# Fitting a minibinder to a RelE/ParE family toxin

The surface covered by this binder joins an exposed strand edge to the faces of two helices, where hydrophobic side chains lie among charged ones. It belongs to a bacterial RelE/ParE family toxin from a type II toxin-antitoxin system. All structures and binding effects described here are computed, not measured.

Target sequence: MQLRWLRRALQNLDAEAAYIAQDSPQSAADFVRHLLASAEMLTQHPQMGRPGRVPGTRELVVTRFPYILPYRVREQNVEILRVFHTSRKWPQRFDK

Starting binder, 84 residues: MSRKAALERIDLAEWLRRHFPPSPRLRRAYELVASVSLEDPVDAEAEVERFFRIMRRVFRLLTGVDARSAFRRFRRDFLRELRQ

The predicted pose of the binder on its target:
Amino acid sequence: MQLRWLRRALQNLDAEAAYIAQDSPQSAADFVRHLLASAEMLTQHPQMGRPGRVPGTRELVVTRFPYILPYRVREQNVEILRVFHTSRKWPQRFDK
Amino acid sequence: MSRKAALERIDLAEWLRRHFPPSPRLRRAYELVASVSLEDPVDAEAEVERFFRIMRRVFRLLTGVDARSAFRRFRRDFLRELRQ
Repeated sequence: MQLRWLRRALQNLDAEAAYIAQDSPQSAADFVRHLLASAEMLTQHPQMGRPGRVPGTRELVVTRFPYILPYRVREQNVEILRVFHTSRKWPQRFDK
Repeated sequence: MSRKAALERIDLAEWLRRHFPPSPRLRRAYELVASVSLEDPVDAEAEVERFFRIMRRVFRLLTGVDARSAFRRFRRDFLRELRQ
């Protein structure tokens, strides 16, 4: 299985890392490292997340940080759709 | 051929591995850059610029190195390949 970060997920990651970096650049680096490692685990265990709120998706809860990674499995790829803070309001679809 | 269609045919993962091979210190930054998909129907040039700006920031966060000139060169070479 290959890992794919969709553009919106990368934009989310960057925005969240920038927010954390205002208080602590080291915490922002730790956050990014942890999310990358968590997403990599999905390539070995693509079903480890829970069934997602959006049909056809799954969610990986990132236990060290208050974040969730919505993802889907398509054709040999694990696609990371978003990086959402746990307090965030969710869209009904991820086609944007 | 449209710019969007040309971008969809480029394998970013393979292109980045060929032009910027990972070192142990930089491995996670390169793997992120190599894993990004450009499938959204947006202005392709603006999305390429945003992509490389984000990758430069992530690279600096993970390594402590601001590789501004290297990422500018990657963007230039990437856009040149799209035009072929």

The binder meets the target with helix 3, helix 4 and the loop between them. Each variant is made from, and compared with, the best design so far, called the reference. Mutations are always in the binder.

## Variant 1

Problem: Is the E39W/F51W/L62K variant predicted to bind worse than the reference?

Solution: Yes, far worse. No reliable pose emerges. In the reference, binder Glu39 lies in the loop near target Glu79, while on helix 4 Phe51 rests on target Leu10 and Leu62 against target Val32, Arg33 and Leu36. Bulk or charge may disrupt these largely hydrophobic contacts, but the effects cannot be separated.

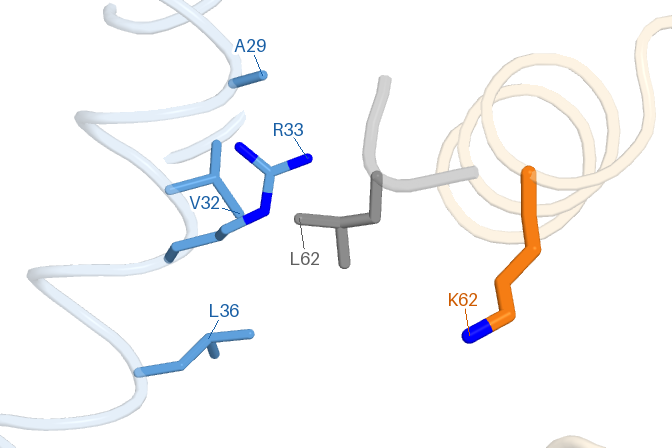
L62K, overlaid on the reference pose, with the old side chain gray, the new one orange and target Ala29, Val32, Arg33 and Leu36 blue. Only one of the repeated predictions is pictured each time, with dashes for its possible hydrogen bonds; the text counts only contacts that most of the models share.

## Variant 2

Problem: Does R28I/V36L/R57Y weaken predicted binding?

Solution: Yes, severely, and the complex cannot be modelled with confidence. In the reference binder, Arg28 on helix 3 only grazes the target, loop residue Val36 touches target Leu10, and Arg57 on helix 4 forms a salt bridge with target Asp14. Tyrosine cannot supply that charge, which is one possible cause.

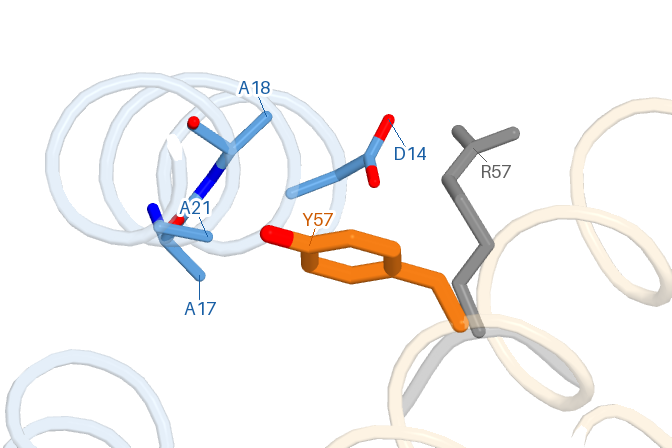
R57Y beside target Asp14, Ala17, Ala18 and Ala21.

## Variant 3

Problem: Does E39D hurt or help binding?

Solution: Neither; the prediction is about the same. The shorter acid leaves the like charge of target Glu79 and brushes target Leu6, while binder Asp40 stops packing against target Arg7. These small changes may cancel. The reference stays.

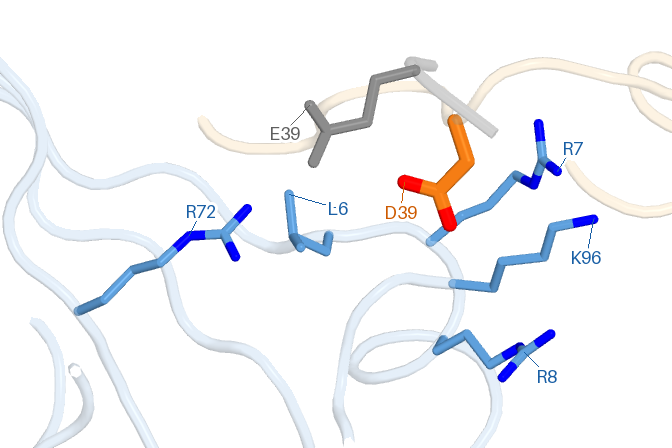
E39D with target Leu6, Arg7, Arg8, Arg72 and Lys96.

## Variant 4

Problem: Would the P41V variant outcompete the reference for the target?

Solution: Plausibly yes: it is predicted to bind better and becomes the reference. Contacts do not explain why, since binder Pro41 hardly reaches target Arg7 and valine has no consistent partner. Replacing a rigid proline may let the loop settle differently.

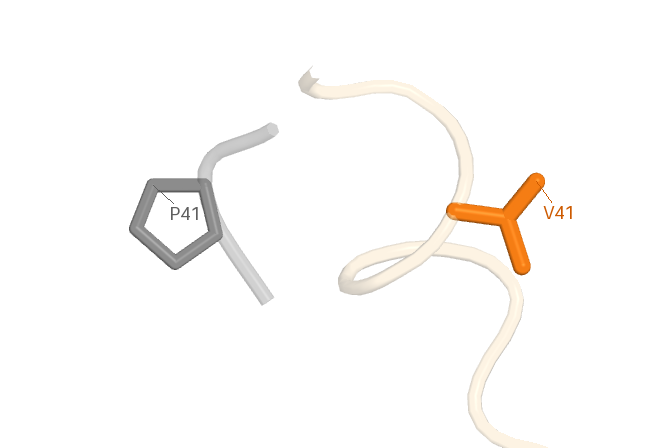
P41V, with the old binder overlaid on the new pose and no target residue near enough to draw.

## Variant 5

Problem: Does F51D raise binding?

Solution: It doesn't; it lowers predicted binding. The binder's new aspartate forms a salt bridge with target Arg7 but gives up the ring's contact with target Leu10, and binder Ser35 loses its packing against target Leu3. A charge pair seems a poor replacement for hydrophobic cover here.

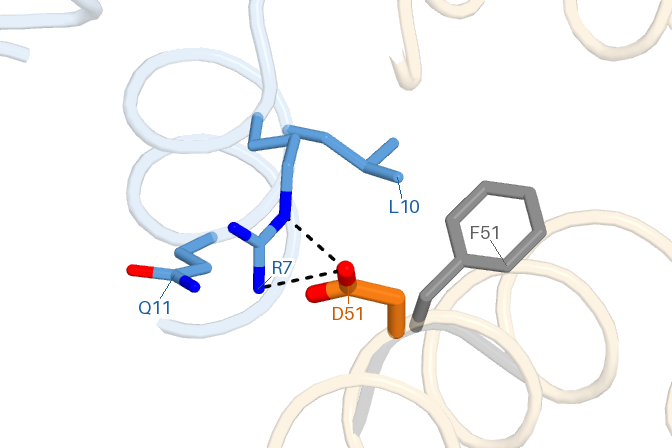
F51D facing target Arg7, Leu10 and Gln11.

## Variant 6

Problem: Is the L16F/V36L/I54S variant worse at binding than the reference?

Solution: No, it is predicted to be far better, and all three mutations carry forward. On helix 4, Ile54 lies against target Gln11 and Asp14; serine instead touches target Leu10 and hydrogen-bonds to Asp14. A small hydroxyl plausibly suits that carboxylate better than a hydrocarbon does.

Binder Leu36 keeps valine's contact with target Leu10, and Phe16 on helix 2 makes no lasting target contact. The binder's loop gains contacts with target Leu6 and Arg7, while its Glu47 and Leu61 lose some packing. No single mutation can take the credit.

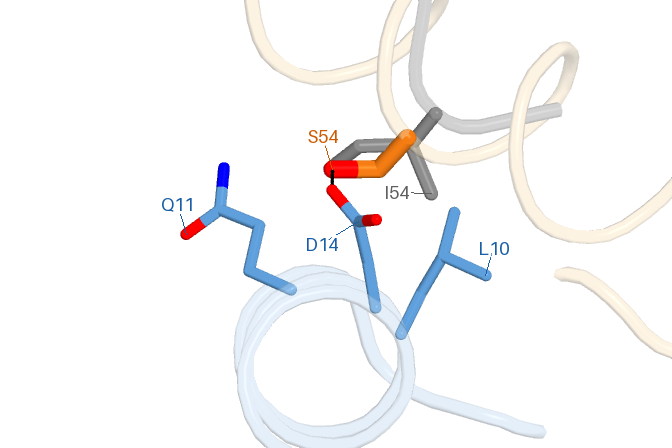
I54S among target Leu10, Gln11 and Asp14.

## Variant 7

Problem: Does V41Q/R57L/V58Y weaken binding?

Solution: Yes, predicted binding falls sharply, with no dependable pose. In the reference binder, Val41 now touches target Arg7, while Arg57 and Val58 both meet target Asp14. Leucine removes the salt bridge to that aspartate, and tyrosine may crowd it.

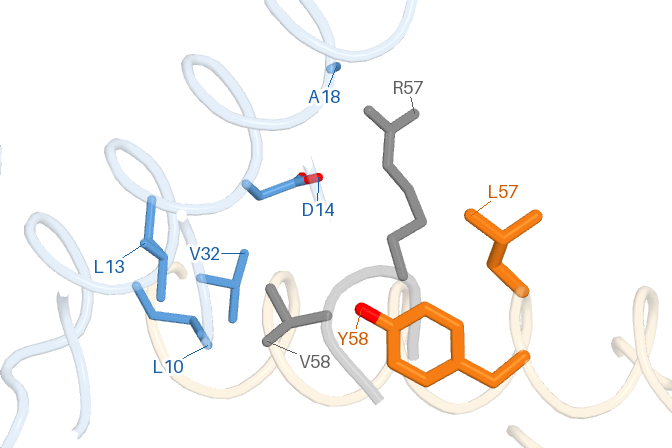
V58Y and R57L, overlaid on the reference pose, near target Leu10, Leu13, Asp14, Ala18 and Val32.

## Variant 8

Problem: Does A34G/S37T/L61K hurt or help binding?

Solution: It is predicted to hurt greatly, and the binder's placement is uncertain. In the reference, the backbones of binder Ala34 and Ser37 hydrogen-bond to target Arg4 and Trp5 respectively, and Leu61 on helix 4 covers target Ala28. Flexible glycine and branched threonine could disturb the strand pairing, while lysine brings charge to a nonpolar patch.

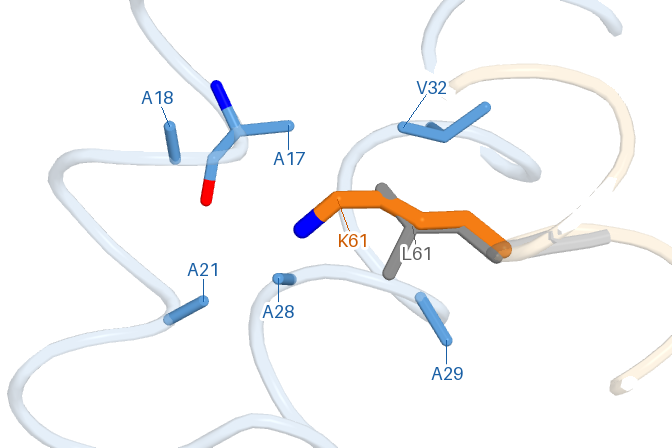
L61K, overlaid on the reference pose, near target Ala28, Ala29 and Val32.

## Variant 9

Problem: Would the S35G/L36F/S54I variant outcompete the reference?

Solution: No, it is predicted to lose by a wide margin. With glycine at position 35 on helix 3, the binder loses a backbone hydrogen bond to target Trp5, and Ile54 cannot hydrogen-bond to target Asp14. Binder Phe36 reaches target Trp5 and Leu36 as well as Leu10, but the broader packing apparently does not compensate.

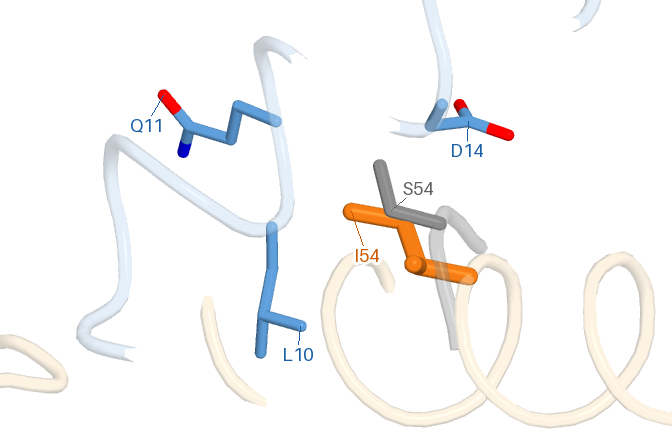
S54I against target Leu10, Gln11 and Asp14.

## Variant 10

Problem: Does L36Y/S37F/F51W raise binding?

Solution: It doesn't; computed binding drops steeply, and no trustworthy pose results. Binder Leu36 and Phe51 share target Leu10 in the reference, while binder Ser37 pairs with target Trp5. Three enlarged side chains may overfill this region.

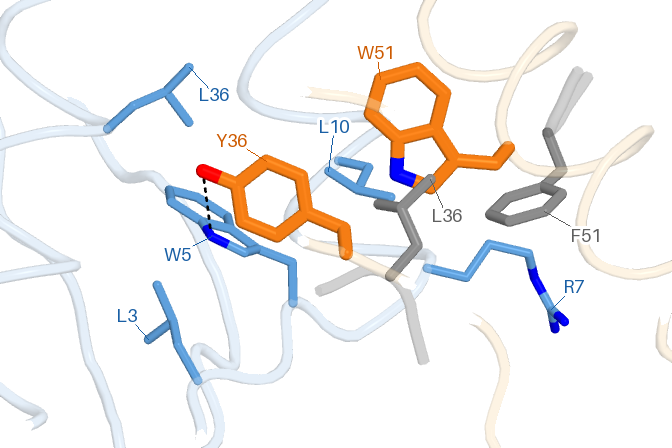
L36Y and F51W with target Leu3, Trp5, Arg7, Leu10 and Leu36.

## Variant 11

Problem: Is the D40E/F51M variant expected to bind worse than the reference?

Solution: Yes, much worse. Binder Met51 keeps contact with target Arg7 but loses Leu10. In the loop, Glu40 bonds to the backbone of target Arg7 and Arg8, yet the hydrogen bond from its own backbone to Arg7 disappears. The missing Leu10 contact echoes F51D, although either mutation could be responsible.

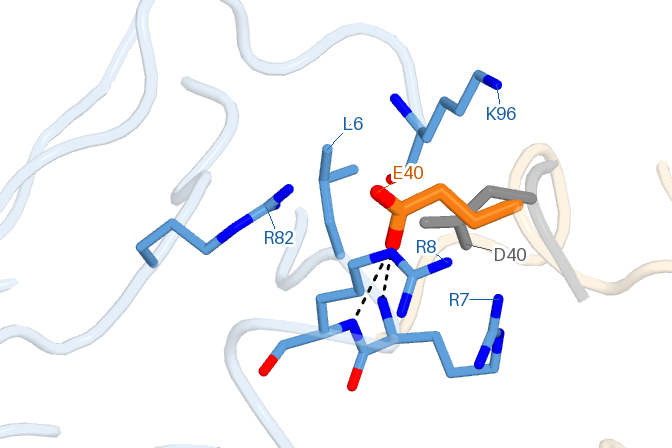
D40E beside target Leu6, Arg7 and Arg8.

## Variant 12

Problem: Does E39R weaken binding?

Solution: Yes, it is predicted to. In the current reference, binder Glu39 forms a salt bridge with target Arg74 despite lying near target Glu79. Arginine pairs with Glu79 instead, apparently a poorer trade. Together with the neutral E39D result, this suggests that an acid suits the position.

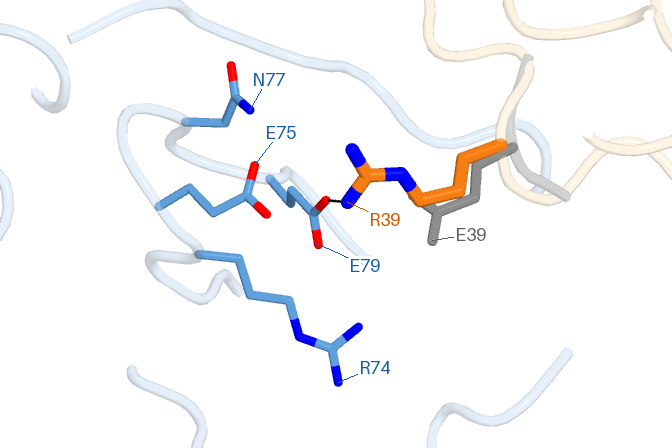
E39R near target Arg74, Glu75, Asn77 and Glu79.

## Variant 13

Problem: Does A34L/S69P hurt or help binding?

Solution: It helps predicted binding, and this variant becomes the reference. The mutated sites offer no clear reason: binder position 34 loses its backbone hydrogen bond to target Arg4, and position 69 on helix 5 has no stable target contact before or after.

The benefit may be indirect. Binder Asp40 replaces Glu47 as the salt-bridge partner of target Arg7, binder Leu61 reaches target Ala29, and the backbone of binder Leu62 bonds to target Arg33.

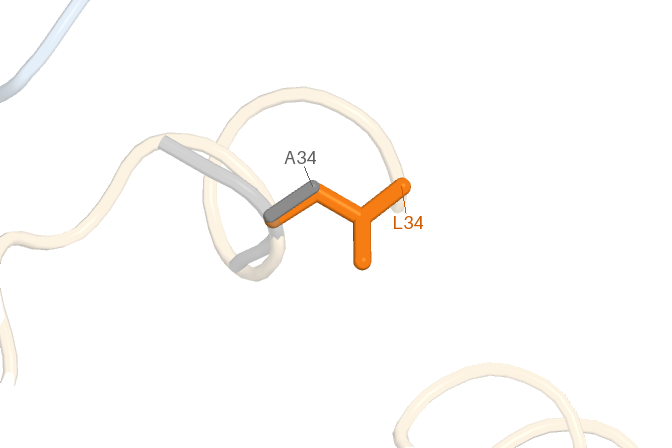
A34L, with no target residue near enough to draw.

## Variant 14

Problem: Would the S35G/R50E variant outcompete the reference?

Solution: No, it is expected to lose heavily, and it finds no convincing pose. In the reference, binder Ser35 touches target Leu3 and pairs with Trp5, while Arg50 on helix 4 leans on target Gln11. Glycine may loosen the pairing, and the charge reversal may also contribute.

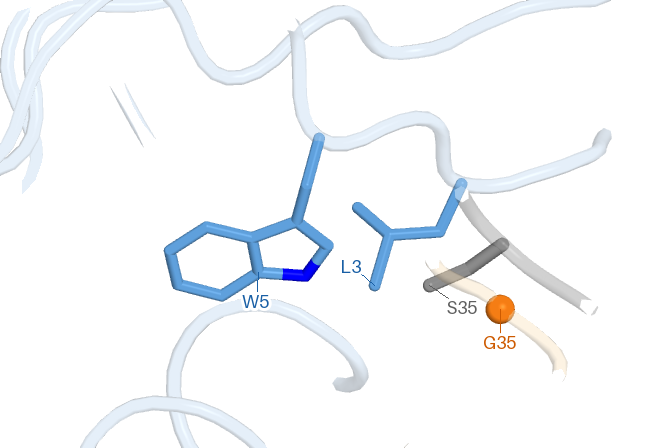
S35G next to target Leu3 and Trp5.

## Variant 15

Problem: Does R28E/L36Y raise binding?

Solution: It doesn't; modelled binding is far lower. Binder Glu28 now rests on target Leu36, and binder Tyr36 reaches target Arg7 as well as Leu10. However, binder Ser37 loses both its backbone bond to target Trp5 and its contact with Leu6. The larger ring may push the loop off the strand, though its effect is not isolated.

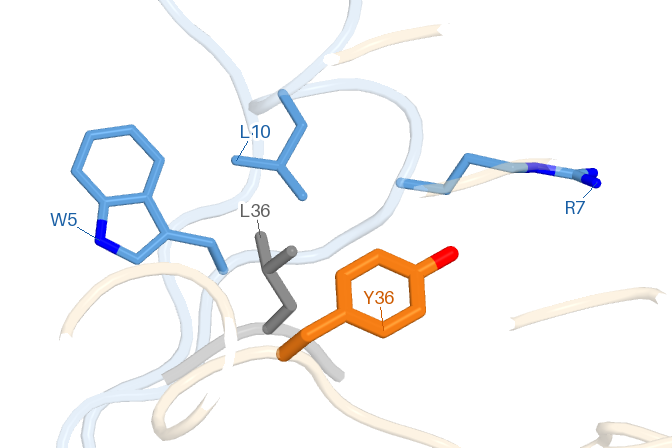
L36Y with target Trp5, Arg7 and Leu10.

## Variant 16

Problem: Is the R50E variant worse at binding than the reference?

Solution: Yes, far worse in the prediction. Binder Glu50 still touches target Gln11, but binder Asp40 loses its salt bridge with target Arg7. Reversing the charge may upset the electrostatics around target Arg7 and Asp14. R50E alone could therefore account for variant 14, leaving the cost of S35G uncertain.

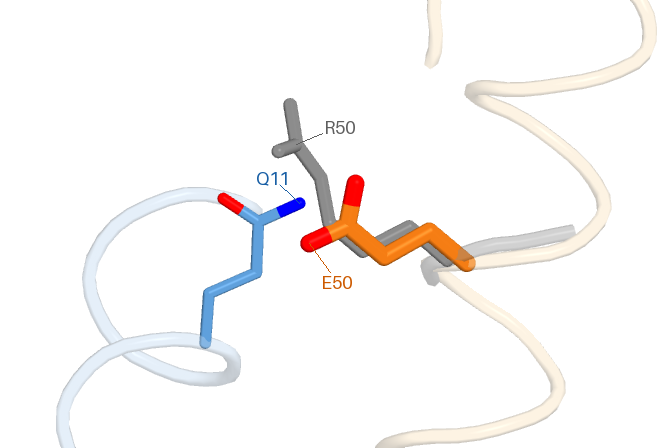
R50E beside target Gln11.

## The resulting design

The best design overall is variant 13, which carries L16F/A34L/V36L/P41V/I54S/S69P. It is predicted to bind far better than the start, with a confidently modelled interface.

Final sequence: MSRKAALERIDLAEWFRRHFPPSPRLRRAYELVLSLSLEDVVDAEAEVERFFRSMRRVFRLLTGVDARPAFRRFRRDFLRELRQ

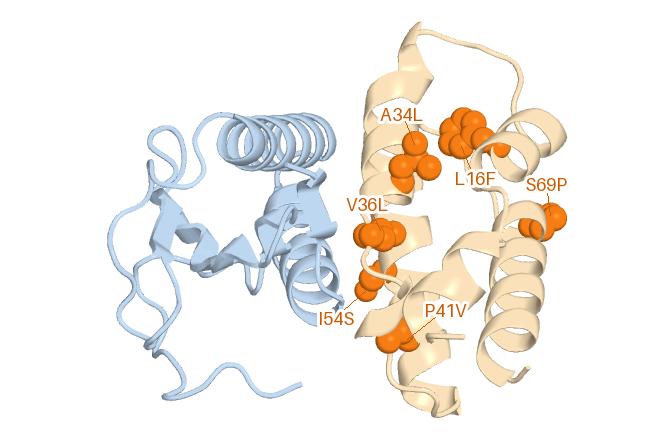
The whole final complex, with the target pale blue, the binder pale orange and side chains that differ from the start as orange spheres.

## What this target wants

The predictions favor a binder that pairs its backbone with target Trp5, here through the small residues Ser35 and Ser37, and covers target Leu10 with Leu36 and Phe51. Binder Leu32, Leu61 and Leu62 extend this hydrophobic cover over target Trp5, Ala28, Ala29, Val32 and Leu36.

Around that core, they favor binder Asp40 against target Arg7, binder Ser54 and Arg57 as hydroxyl and positive partners for target Asp14, and binder Arg50 beside target Gln11. In the binder's loop, they prefer an acid at 39 and valine over proline at 41.

Single mutations argue against acids at binder positions 50 and 51 and arginine at 39. Combined mutations suggest, less firmly, avoiding aromatics at 36, glycine at 35, lysine at 61 or 62, and loss of the charge at 57. Across these predictions, added contacts tend not to pay when they cost the pairing with target Trp5 or the cover on target Leu10.